Mutating a minibinder against an Aquitalea DUF5329 protein

The target is a DUF5329 domain-containing protein from Aquitalea.

Target sequence: MSGDTMQKYGAALLLLVVQQALAMPTGVAGQEIQFLLDKIASSQCRFERSGSWYDAPTAVDHLKMKLDKAGDQVRSADDFIQGVASKSYLSGKPYHLACPGAPVQESALWLRAALKQYRQKH

Starting binder sequence: QQQQQQQLRQFARTLYRRLERIRRNIREEAEQEFARLLERKLREGFRISDPGRLSFYYFQVFDDAKQYLRQYAASGGGSSMAALLRLLEQ

Computed backbone of the complex, before any changes:
């Protein structure tokens, strides 16, 4: 009796579950941002913001939180770097990182270099 | 929503007015600098009309402000800054 009705509601339930996942940009923007987050997560670097240093998992969690709140304000990996991962909105001071064997540098420069390399391979 | 946007604007203006009053009693240079920065960023947000831009702007300002205040409290910060942190963490 309700075979078609159950299939329709089953498909709708699957769509609702998928829509409850992380609010990431789709397509190329989402792929590039995920690459940047993965690069941070797999690094041996420490990440500085506002005078405090954090390990990679903590830095990724913070960036994911800001990205989730950004909604449609972030439409590209370039938007993500500039608007989420570059600097304090309070002081305007840039974020930094330090990787083993390398000097401290601005996080935005490191991320832009990673994004450029990614785009050259694709 | 329009109601959430208006609540955010009302909170930001209330916080701005409270910061103006608090600065009169602050003795520490670091606390004065923080208060002036936060006041400026709150005021800059008053001109944002787009709901999404407004929400994200203030989220980032408050996220940064809370980070500063938590670190300041851990180093023995003053009672005015502790009260401000509680208000932001609501």

All structures and binding changes here come from a model's predictions of each variant's interface, and none is measured.

What does F59L+Q67M do to the starting design? The variant underperforms in silico. Binder F59 lies across target M65, K66 and K69, while the smaller leucine reaches only K69. Further along the binder's third helix, methionine at 67 touches target R49 and H62 but gives up glutamine's hydrogen bonds to target R49 and Y54. Either loss could be responsible, and the starting design remains the current lead.

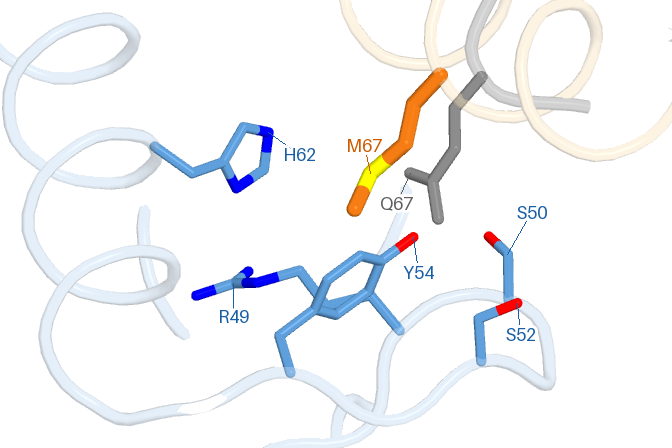
Q67M beside target R49, S52, Y54 and H62, with the old side chain gray, the new one orange and target residues blue. Here and below, any dashes link polar atoms that lie close in one sampled model; the text follows the consensus of the predictions, so the two can differ.

How does R53A+Q71K compare? It runs about level with the current lead and is not kept. Binder position 53 only grazes target Q73, as either arginine or alanine. Lysine at 71 trades hydrogen bonds with target S52 and Y54 for bonding to the backbone of target G51, apparently a fair exchange.

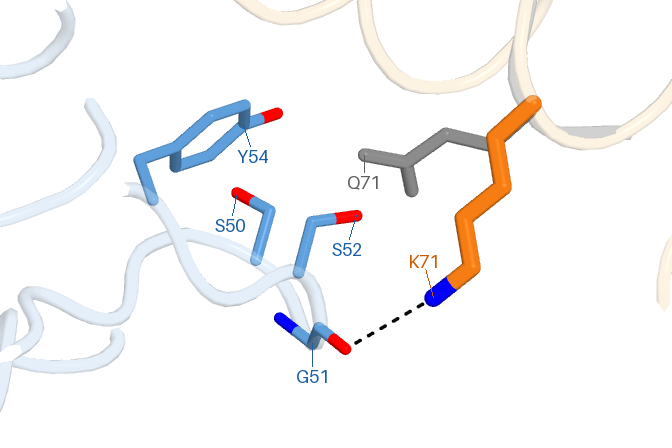
Q71K with target S50, G51, S52 and Y54.

And F34Y+D63N+Q71K? This combination underperforms badly in silico. Binder Y34, in the second helix, still rests on target L90, binder N63 still hydrogen-bonds to target H62, and the lysine behaves as before. The contacts do not explain the drop, though the previous variant makes Q71K the least likely cause.

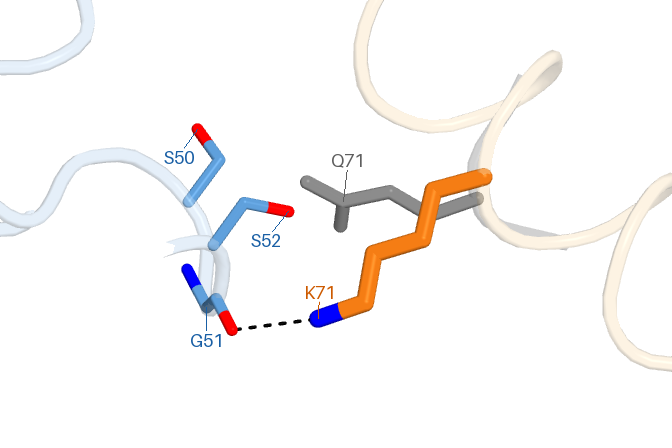
Q71K near target S50, G51 and S52, with the old binder laid onto the new pose.

What comes of F34W+F59V+D64G? In silico, it underperforms by a wide margin. Binder D64 hydrogen-bonds to target S88 and the backbone of target Y89 and L90, a hold on that loop which glycine has no side chain to supply. Valine at 59 loses target M65 and K66, while tryptophan at 34 stays against target L90. The two shortened residues are plausible causes, but neither is tested alone.

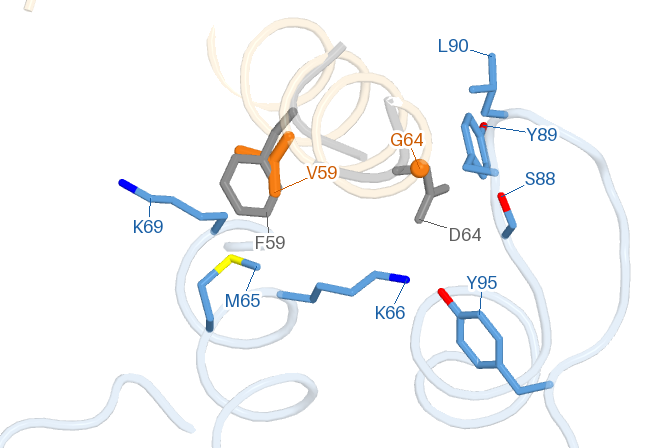
D64G and F59V with target M65, K66, K69, S88, Y89 and L90.

Where does F59V+Q60Y+Q71V land? It heavily underperforms the current lead in silico. The model cannot place this binder reliably, so its new contacts are unknown. In the current lead, Q60 hydrogen-bonds to target K66, Y89 and the G83 backbone, and a bulky tyrosine may not fit among them. The valines also remove the ring at 59 and the polar group at 71.

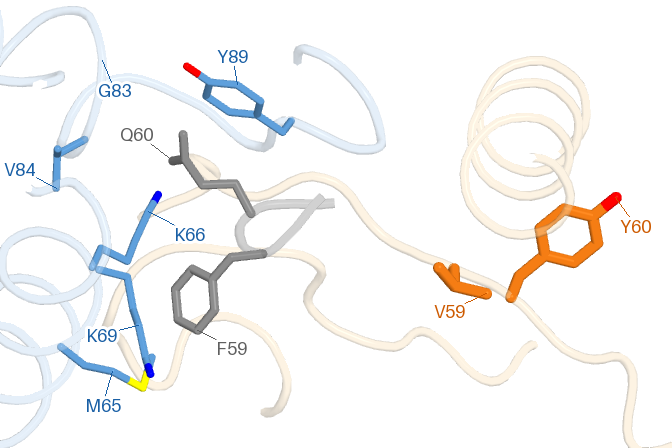
Q60Y and F59V laid onto the earlier design's pose, near target M65, K66, K69, G83 and Y89.

How does F59E+Q67L fare? It underperforms sharply in silico. Binder E59 forms a salt bridge with target K69 but leaves target M65 and K66, suggesting that a charge pair is a poor substitute for the ring's broad contact. Binder L67 nestles against target R49, Y54 and H62 without hydrogen bonding, and the bond from binder D63 to target H62 disappears.

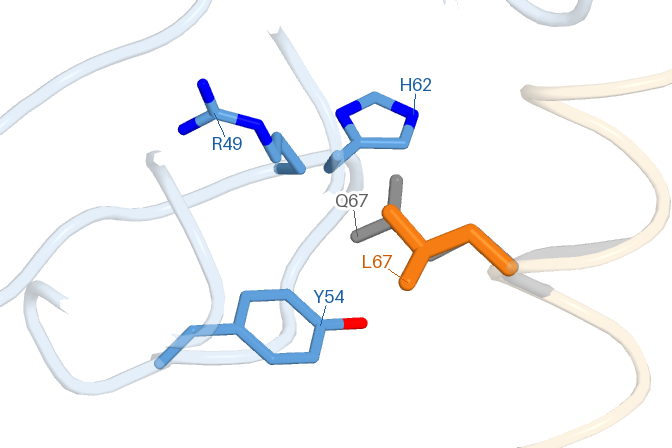
Q67L with target R49, Y54 and H62, the old binder laid onto the new pose.

What about Q67E+Q71K? Predicted binding is about unchanged, so the current lead stays. Binder E67 keeps the hydrogen bond to target Y54 and forms a salt bridge with target R49, while binder K71 again finds the target G51 backbone. Unlike methionine or leucine, glutamate preserves polar bonding here, which may be why it is tolerated.

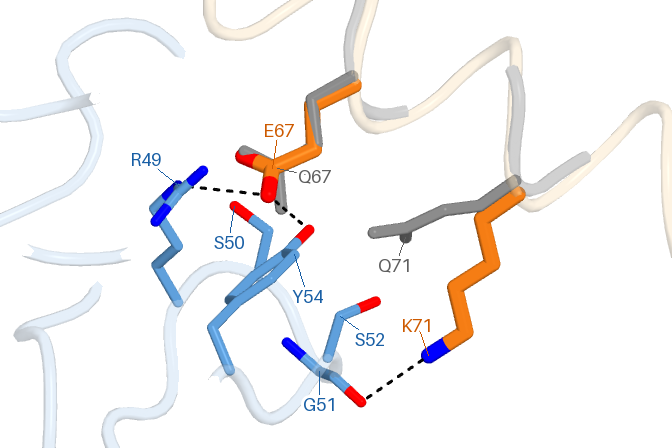
Q67E and Q71K with target R49, G51, S52 and Y54.

What is the effect of D63N+A65G? The pair underperforms in silico. This time binder N63 loses the hydrogen bond to target H62, and binder L37 comes off target L90. Binder position 65 hardly meets the target in either form, but glycine tends to loosen helices, so both mutations could contribute.

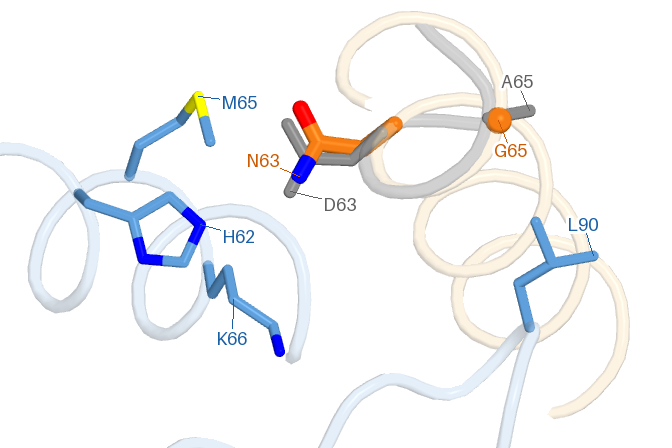
D63N and A65G with target H62, M65, K66 and L90.

How does the binder respond to K41G+S80Q? The variant outperforms in silico and becomes the current lead, carrying both mutations forward. Glycine at 41 gives up lysine's contact with target L90, and position 80, in the binder's fourth helix, has no lasting target contact before or after. Binder R40 now hydrogen-bonds to the target L90 backbone, and binder F56 reaches target V84. Binder D64 gains a hydrogen bond to target Y95 while losing those to target S88 and L90. Removing the lysine may let the loop settle differently, but these mixed changes offer no clear explanation.

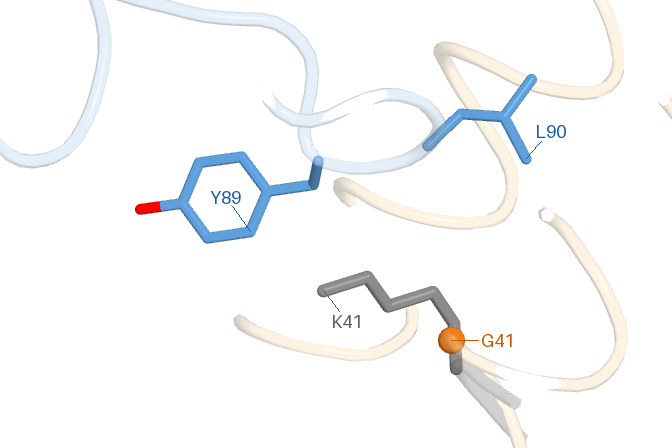
K41G beside target Y89 and L90.

What happens with F34Y+F56Y+F59L? It underperforms the current lead by a long way in silico, and no dependable bound structure emerges. Before mutation, these binder phenylalanines cover target L90 and the helical surface around target K66, K69 and A70. Added hydroxyls may be awkward to bury there, and leucine covered less of the target in an earlier variant, but both explanations are conjecture.

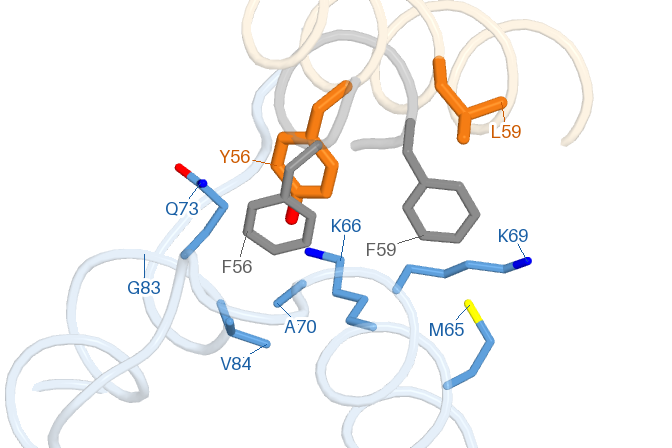
F56Y and F59L laid onto the earlier design's pose, near target M65, K66, K69, A70 and Q73.

How does F46A+Q60N+Q67E turn out? It outperforms in silico, and all three mutations pass into the current lead. Binder E67 makes a salt bridge with target R49 and hydrogen-bonds to target S52 and Y54. The shorter amide at binder 60 keeps its bond to target K66 and still leans on target Y89, while binder 46 stays out of the interface. The charge pair is appealing, but Q67E brought no gain alongside Q71K, so it cannot take the credit alone.

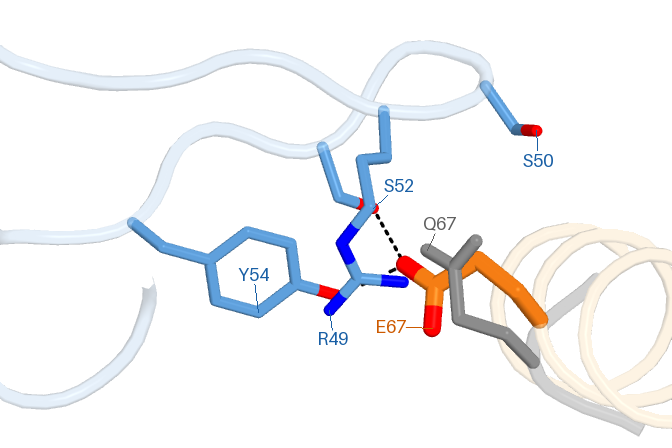
Q67E with target R49, S50, S52 and Y54.

What does F34G+Q71F bring? The variant underperforms severely in silico. Glycine at binder 34 abandons target L90, although binder Y68 now touches that leucine. Phenylalanine at 71 sits against target G51, as glutamine does in the current lead. Losing hydrophobic cover at 34, perhaps with some helix stability, seems the likelier cause.

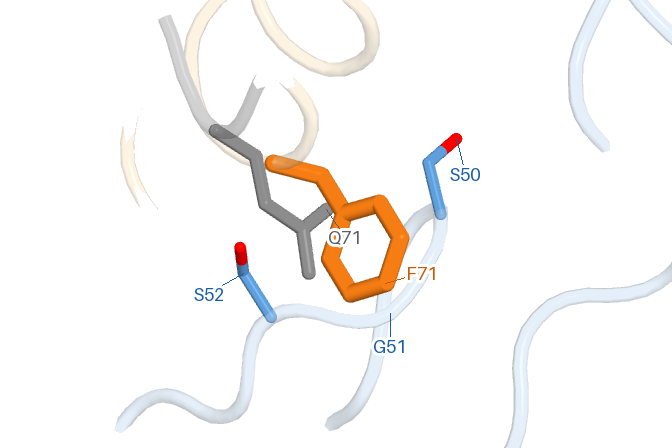
Q71F with target S50, G51 and S52.

And how about L38M+R40A+F59M? In silico it underperforms the current lead. Binder M38 keeps contact with target L90, and alanine at 40 removes what is by now only a glancing touch on that loop. Binder M59 makes no sustained contact where phenylalanine spanned target M65, K66 and K69. New salt bridges, from binder D63 to target K69 and binder D64 to target K66, apparently fail to compensate.

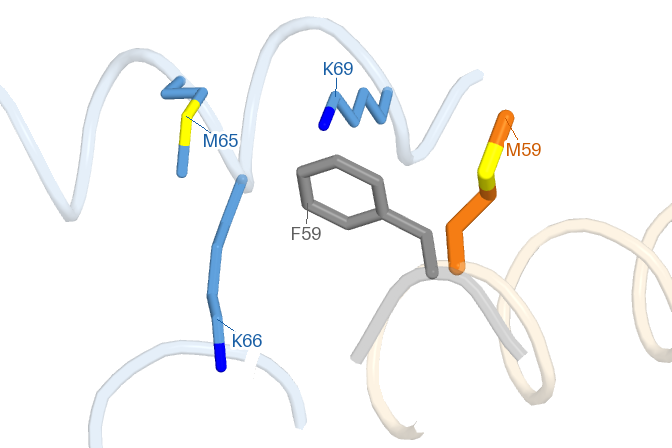
F59M with target M65, K66 and K69.

Where does R40K+F56L+Y57F stand? It underperforms greatly in silico. Binder L56 retains target A70 and Q73 but loses target K69, binder F57 still meets target Y89, and binder K40 is away from the target. Binder R53 and E67 also lose their packing against target Q73 and Y54, respectively. The missing ring at 56 may matter, although the contact changes look modest for so large a fall.

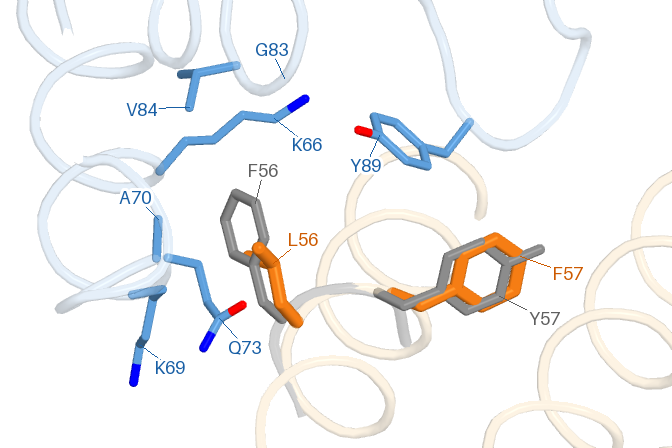
F56L and Y57F with target K69, A70, Q73 and Y89.

What follows from R23K+Q71K? The variant roughly ties the current lead in silico and is set aside. Position 23, in the binder's first helix, lies outside the interface. Binder K71 stays against target G51 and hydrogen-bonds to its backbone, again with no evident benefit.

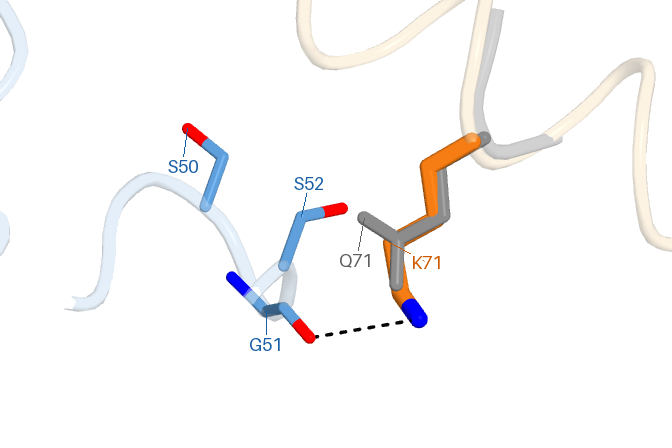
Q71K beside target S50, G51 and S52.

How does A35V+D63W perform? It outperforms in silico and takes over as the current lead. Where binder D63 hydrogen-bonded to target H62, tryptophan spreads over target H62, M65 and K66, whose ring and long carbon chains suit a broad aromatic face. Binder D64 gains a salt bridge to target K66 and drops its bond to target Y95. Binder N60 releases target K66, and binder Q71 regains its bond to target Y54. Binder V35 does not engage the target, so tryptophan is the more obvious explanation, though the two mutations are not separated.

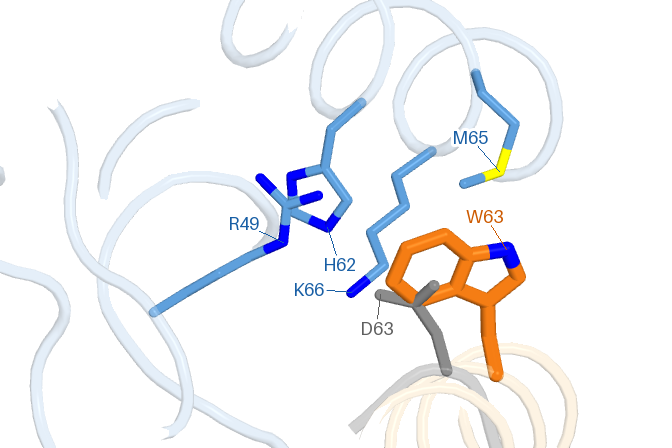
D63W with target R49, H62, M65 and K66.

Which design is best overall? It is the one carrying A35V+K41G+F46A+Q60N+D63W+Q67E+S80Q, which far outperforms the starting design in silico and has a confidently predicted interface.

Final binder sequence: QQQQQQQLRQFARTLYRRLERIRRNIREEAEQEFVRLLERGLREGARISDPGRLSFYYFNVFWDAKEYLRQYAASGGGSQMAALLRLLEQ

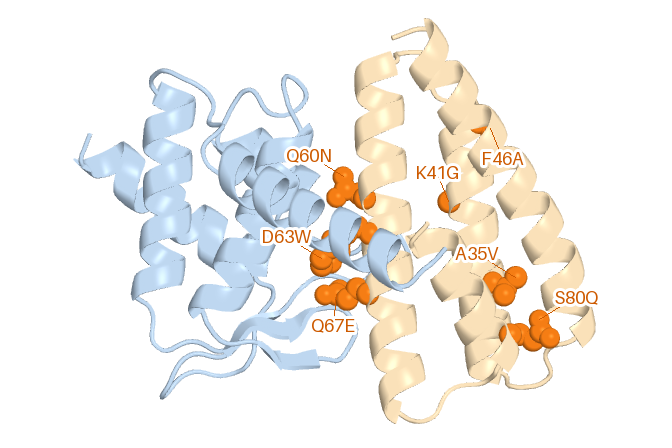
The whole final complex, with the target pale blue, the binder pale orange and side chains that differ from the start as orange spheres.

What does this target want from a binder? The predictions favor aromatic side chains along the target's helical stretch from H62 to Q73, supplied by binder F56, F59 and W63. They also favor hydrophobic cover for target L90 from binder F34, L37 and L38, with binder Y57 and a compact amide at 60 against target Y89. Acidic residues complete the modelled interface: binder D64 pairs with target K66 and bonds to the target Y89 backbone, while binder E67 pairs with target R49 and bonds to target Y54. Binder position 71 accepts either glutamine or lysine.

The predictions argue against replacing binder F34, F56 or F59, since every variant that does so underperforms, even with another aromatic at 34 or 56. They also disfavor variants with tyrosine at 60, asparagine at 63, glycine at 64, or leucine or methionine at 67. Because every mutation comes with others, these preferences are inferences, best supported where the same pattern recurs, as at binder 34 and 59.